# Minibinder designs against a plant glutaredoxin-dependent peroxiredoxin

The target was a glutaredoxin-dependent peroxiredoxin from Embryophyta.

Target sequence: MASSSVILKRTAMMRSMVNGFQASRAYASVAVGSDLISAAPDVSLQKARSWDDGVSSKFATSSLKDIFKDKKIVIFGLPGAYTGVCSAQHVPSYKKNIDKFKAKGIDSVICVAVNDPYVLNGWAEKLQANEDIEFYGDFDGSFHKKLDLSIDLSAALLGPRSHRWSAYVVDGKIKALNVEKAPSEFEVSGGDVILDQI

Starting binder sequence: QRVEKEQDESVVVVTLGDDRVELLMATEADAEYIADMLAKGFERMVRQLIDLLREKGLYEATAEALKRDPALARRNREAVAEVLRQNI

This is the structural model for those sequences.
Amino acid sequence: MASSSVILKRTAMMRSMVNGFQASRAYASVAVGSDLISAAPDVSLQKARSWDDGVSSKFATSSLKDIFKDKKIVIFGLPGAYTGVCSAQHVPSYKKNIDKFKAKGIDSVICVAVNDPYVLNGWAEKLQANEDIEFYGDFDGSFHKKLDLSIDLSAALLGPRSHRWSAYVVDGKIKALNVEKAPSEFEVSGGDVILDQI
Amino acid sequence: QRVEKEQDESVVVVTLGDDRVELLMATEADAEYIADMLAKGFERMVRQLIDLLREKGLYEATAEALKRDPALARRNREAVAEVLRQNI
């Protein structure tokens, strides 16, 4: 039993300013039933890559239509590459379930983060997840901003990032969406939870 | 764990059992954010912070000392950021 105390004097009755939005509230924001392709037609993501992949338009950027149209996708987002929970818990929870996702007809499992595609490639290789999971960068945060999942992590010296979340998306339409209450939490966005929602 | 932000200041006070540490953030907005994150974090995150501050020789730094010494305050903030990154 934990007996810790955290005294929160000024904000003892505080509302969390950093939790982001609740996925169960279907108002003013992206929610279950939303069509990502039509909601964010100008958003693109950058597939993870290394220097020695060479120049290729195939790896330059991908629109949400290119990623999601006619596909069953499990996608999860997180604060960023090389951080603790992202590395030790979030990505591994999807990697361990990859065969189960395939058995349920999932076309791709995608990790997205507010990072450049080169750092994501190095991270994916370090986690030995690059052959199981497709990693995409949201380099300018526009994807997460459209989903209202942006968060400023400058206090952690990370700058603009995203909350921790997961979604099941069929032909661009969100069928399930799970958002953690805080970036440090890992309760609802893991691979085991989303697997039961497919 | 208890995290306390002083009114109109960038100070956060964190208590875990008999341990007490003081943090001086760069802005009041950062202090509110850090207080919220530590209050929602597991006891492990607060313990990590206390242990890191001890390792760095920052455990006994008071808010007053941090306000008088910008280099010390910077080291205090960097320790907080390190703990946050390890728990994100």

All structures and binding effects here were computed, and only experiments could confirm them.

## Helix 1, strand 2 and the C-terminal end

From what the model said, Tyr33→Phe likely enhanced binding. Both rings on binder helix 1 rested against target Leu153 and Ala155, so this nonpolar patch apparently had no need of the hydroxyl. Elsewhere, target Lys9 gained contact with binder Val13, though the like-charged binder Arg20 also drew near it. This design became the parent sequence.

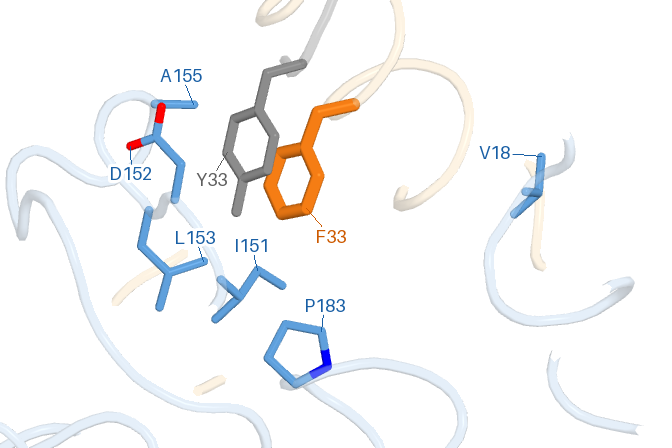
Tyr33→Phe near target Leu153, Ala155 and Pro183, with the old side chain gray, the new one orange and target residues blue. In every panel, a dashed line is a polar contact in that particular model; some don't hold up in repeat predictions, and the text doesn't count them.

The Thr15→Arg variant was predicted to leave the binder far less able to bind the target. Thr15, on strand 2, had hydrogen-bonded to both the backbone and side chain of target Ser5. With arginine, no reliable complex emerged, perhaps because a long, charged side chain could not reproduce those close bonds. Thr15 stayed.

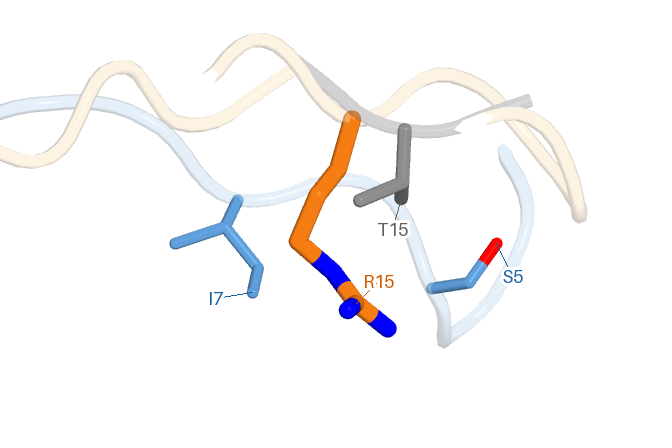
Thr15→Arg beside target Ser5 and Ile7.

The Ala81→Leu variant was expected to bind far more weakly than the parent sequence. Alanine on helix 4 had nestled against target Ala156 and Leu157, whereas the leucine design could not be placed with confidence. There was probably too little room for leucine, and alanine was retained.

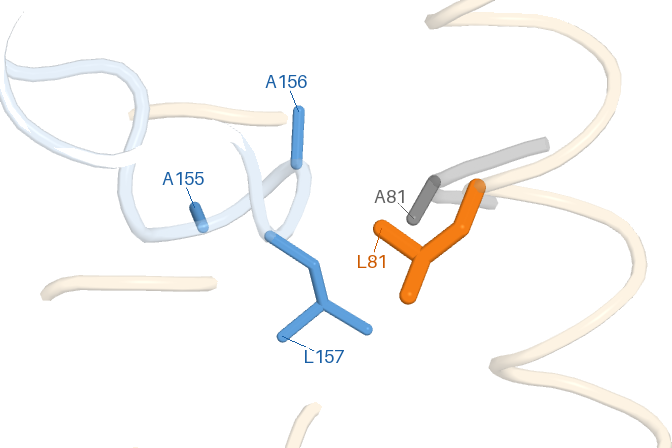
Ala81→Leu beside target Ala155, Ala156 and Leu157.

Computed against the parent sequence, Leu16→Tyr was about flat for binding. Either residue on strand 2 touched target Ser4. The binder shifted, separating its Val11 from target Lys9 and its Ala39 from target Val6, and the contacts did not explain why this cost so little. Leu16 was kept.

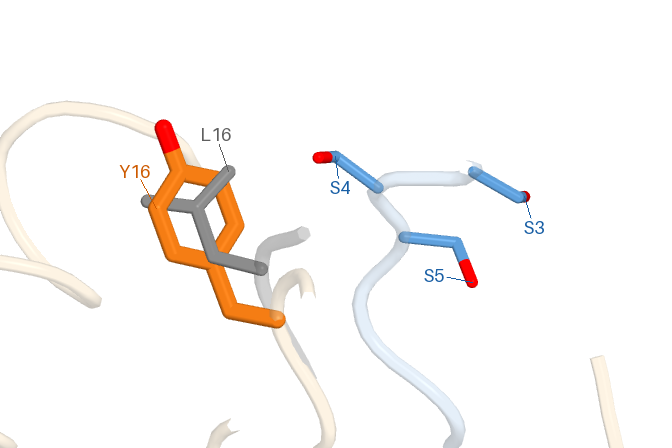
Leu16→Tyr beside target Ser3, Ser4 and Ser5.

According to the model, Ile88→Val likely diminished binding. The binder's terminal isoleucine had lain against target Pro79, Leu153 and Pro183, its backbone bonded to target Val85, Cys86 and Arg164. Valine exchanged the Leu153 and Arg164 contacts for target Thr83 and Gly84. One carbon shorter, it may have filled the nonpolar pocket less well. New contacts from binder Phe33 to target Ile151 and binder Lys40 to target Lys181 and Ala182 did not compensate, and Ile88 stayed.

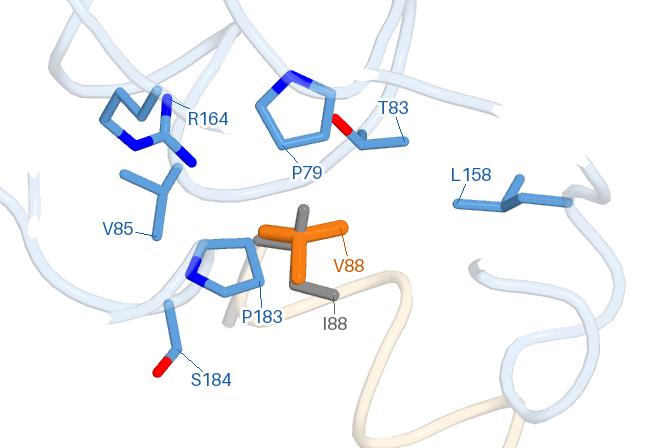
Ile88→Val among target Pro79, Thr83, Val85, Arg164 and Pro183.

The Phe33→Leu variant was predicted to leave the binder about as able to bind as before. Leucine only grazed target Ile151, Asp152, Leu153 and Ala155, and binder Val11 lost its hold on target Lys9. These thinner contacts did not account for the even outcome. The parent sequence kept Phe33.

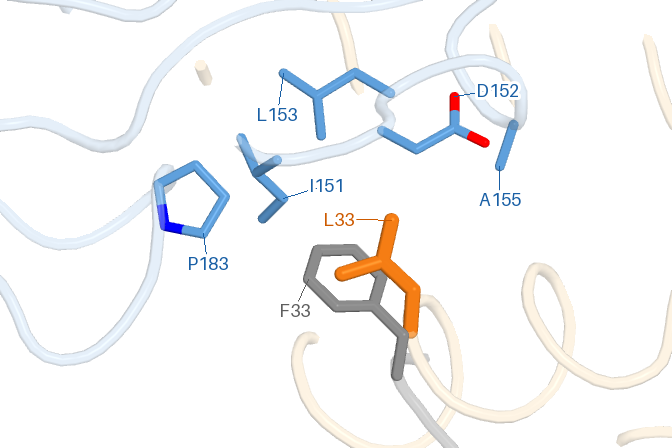
Phe33→Leu near target Ile151, Asp152, Leu153 and Ala155.

Compared with the parent sequence, the Ile88→His variant was expected to bind far more weakly. No dependable binding arrangement was found. A polar, flat imidazole presumably suited the pocket of target Pro79, Leu153 and Pro183 much less than either branched hydrocarbon, and the change was dropped.

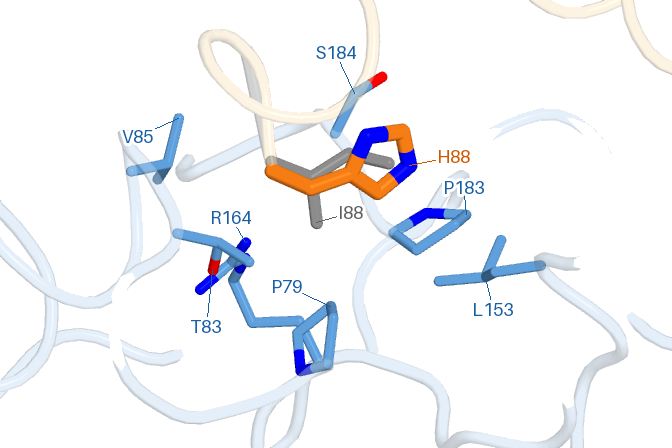
Ile88→His among target Pro79, Leu153, Arg164 and Pro183.

## The end of helix 1 and the N-terminal segment

The computed outcome of Lys40→Arg was positive for binding. Lysine on helix 1 had merely brushed target Lys181 and Ala182. Arginine settled against both and formed a salt bridge with target Glu185, plausibly through the reach of its broad guanidinium group. Binder Met37 also met target Ser184, while binder Val11 parted from target Lys9. Arg40 was carried forward.

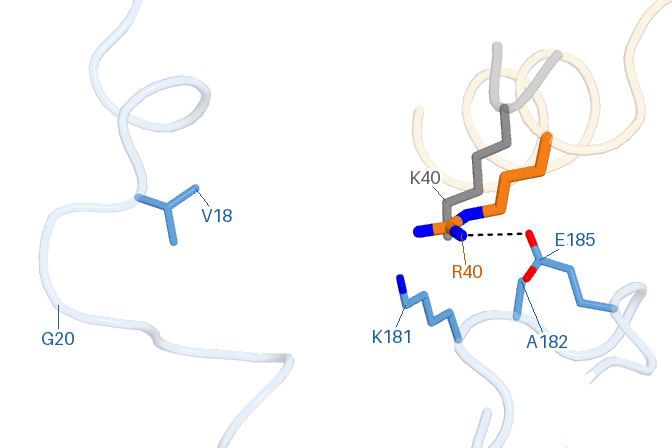
Lys40→Arg beside target Lys181, Ala182 and Glu185.

From what the model said, Gln1→Tyr likely diminished binding. The binder's first residue had rested on target Ser4 and Ser5, but tyrosine found no lasting partner. The binder also moved, and its Phe33 lost contact with target Pro183. Gln1 stayed.

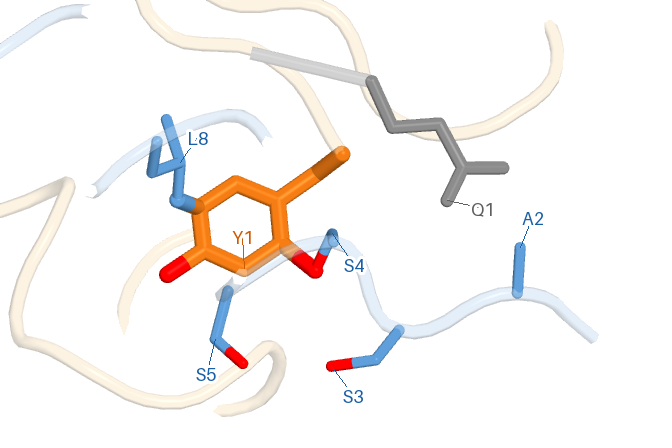
Gln1→Tyr near target Ser3, Ser4, Ser5 and Leu8.

The Gln1→Gly variant was predicted to leave the binder less able to bind. Glycine also lost both target serines, although binder Phe42 gained contact with target Val6. Since neither a large ring nor a bare backbone served as well, glutamine's flexible, polar side chain seemed the better match, and it was retained.

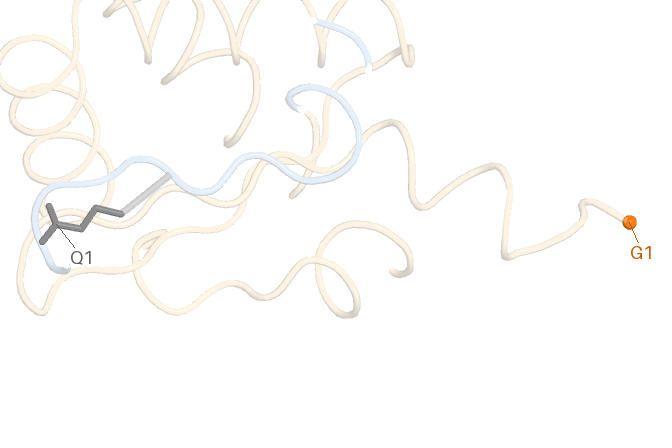
Gln1→Gly with the old binder laid onto the new pose and no target residue close enough to draw.

The Lys5→Ile variant was expected to bind far more tightly than the parent sequence. Lysine on strand 1 had scarcely reached target Lys9. Isoleucine lay against target Leu8 and paired its backbone with target Ile7 and Lys9. As the binder shifted, its Val3 and Gln7 gained backbone bonds to target Ser5 and Lys9, respectively, and Gln7 also hydrogen-bonded to target Arg10. Beta-branched residues favor extended backbones, which may have encouraged this longer strand pairing. This design became the parent sequence.

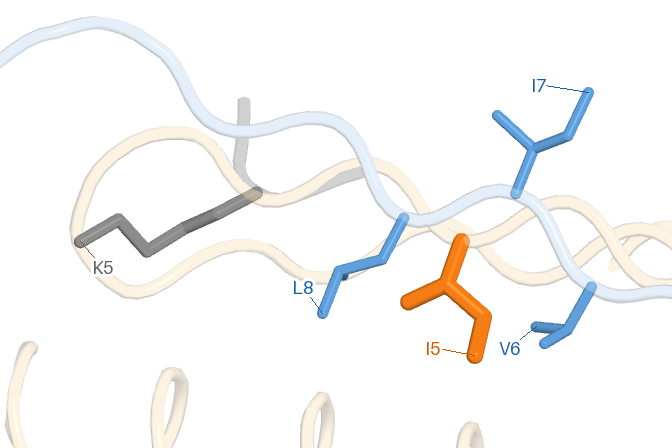
Lys5→Ile beside target Val6, Ile7 and Leu8, with the old binder laid onto the new pose.

## The loop after helix 1 and the helical contacts

Computed against the parent sequence, Phe42→Gly was positive for binding. The loop phenylalanine had leaned on target Val6, which glycine hardly touched, so the contacts did not explain the gain. Glycine may have let the loop turn more easily. It was carried forward.

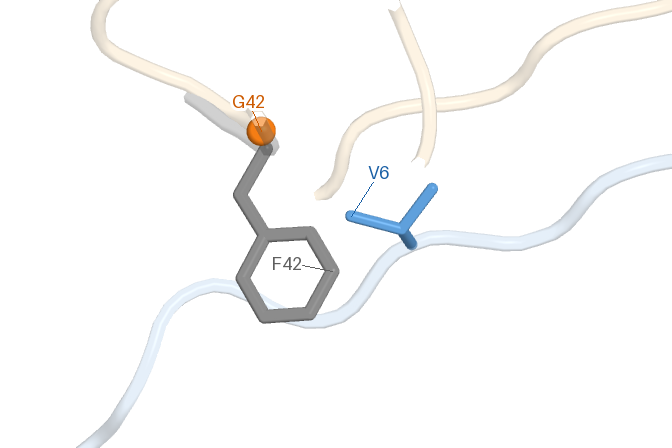
Phe42→Gly beside target Val6.

The model indicated that Arg85→Leu likely diminished binding. Leucine on helix 4 preserved the backbone bond to target Gly84 and the contacts with target Ala156 and Leu158, but could not donate arginine's hydrogen bond to the Ala156 backbone. That loss was a plausible cause. Binder Asp30 also approached the like-charged target Asp152 while meeting target Ser154, and binder Met25 reached target Ala155. Arg85 stayed.

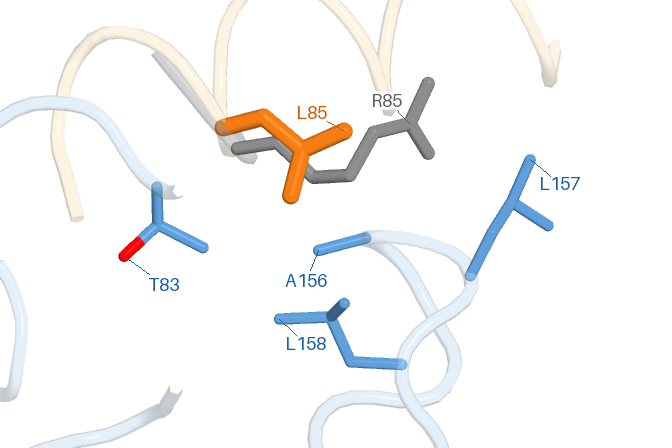
Arg85→Leu beside target Ala156, Leu157 and Leu158.

The Glu32→Ala variant was predicted to leave binding about unchanged. This helix 1 position bonded to target Arg10 through its backbone, which alanine could also do. Binder Asp36 lost its salt bridge to that arginine without evident cost. The parent sequence kept Glu32.

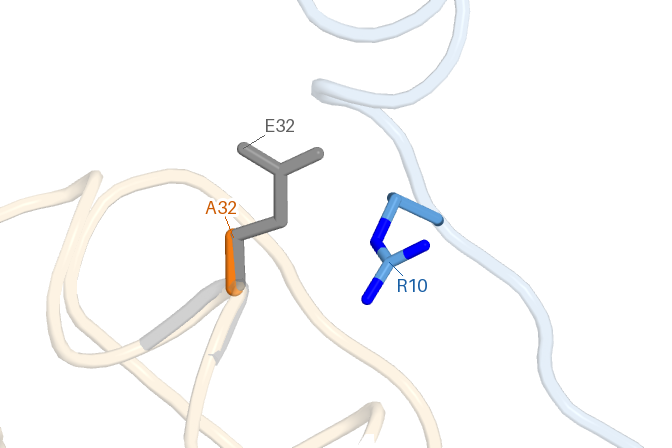
Glu32→Ala beside target Arg10.

The Ile34→Thr variant was expected to bind more tightly than the parent sequence. Isoleucine on helix 1 had pressed against target Ala155, whereas threonine only skimmed it. Binder Asp30 and Phe33 gained contact with target Ser154 and Ala155, respectively, suggesting that the smaller side chain let its neighbors settle closer. Thr34 was kept.

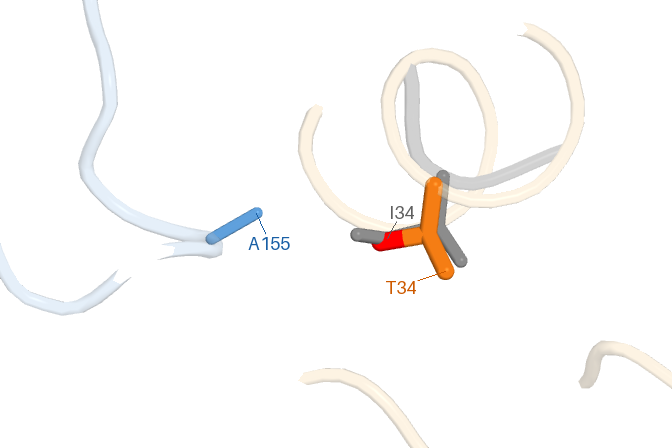
Ile34→Thr beside target Ala155.

## The whole interface

The best design combined Tyr33→Phe, Lys40→Arg, Lys5→Ile, Phe42→Gly and Ile34→Thr. It was predicted to bind far better than the start, with a confidently modelled interface.

Final binder sequence: QRVEIEQDESVVVVTLGDDRVELLMATEADAEFTADMLARGGERMVRQLIDLLREKGLYEATAEALKRDPALARRNREAVAEVLRQNI

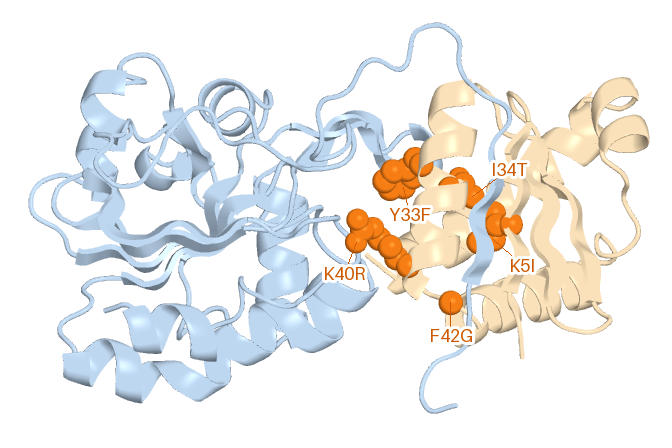
The final complex, with the target pale blue, the binder pale orange and side chains that differ from the start as orange spheres.

The predictions favored a binder strand paired along target Ser5 to Thr11 through binder Val3, Ile5 and Gln7, with a nonpolar, beta-branched residue at position 5 against target Leu8. On helix 1, they favored a nonpolar residue at 33 near target Leu153, with phenylalanine and leucine about equal, and arginine at 40 to reach target Glu185. At the binder's C-terminal end, they preferred a small alanine at 81, a hydrogen-bonding arginine at 85 and isoleucine at 88 against target Pro79 and Pro183. Smaller residues, threonine at 34 and glycine at 42, did better despite making less direct contact.

The changes most to avoid in the binder were arginine at 15, leucine at 81 and histidine at 88. The predictions also disfavored shortening Ile88 to valine, replacing Arg85 with leucine, and giving up the polar Gln1 for tyrosine or glycine.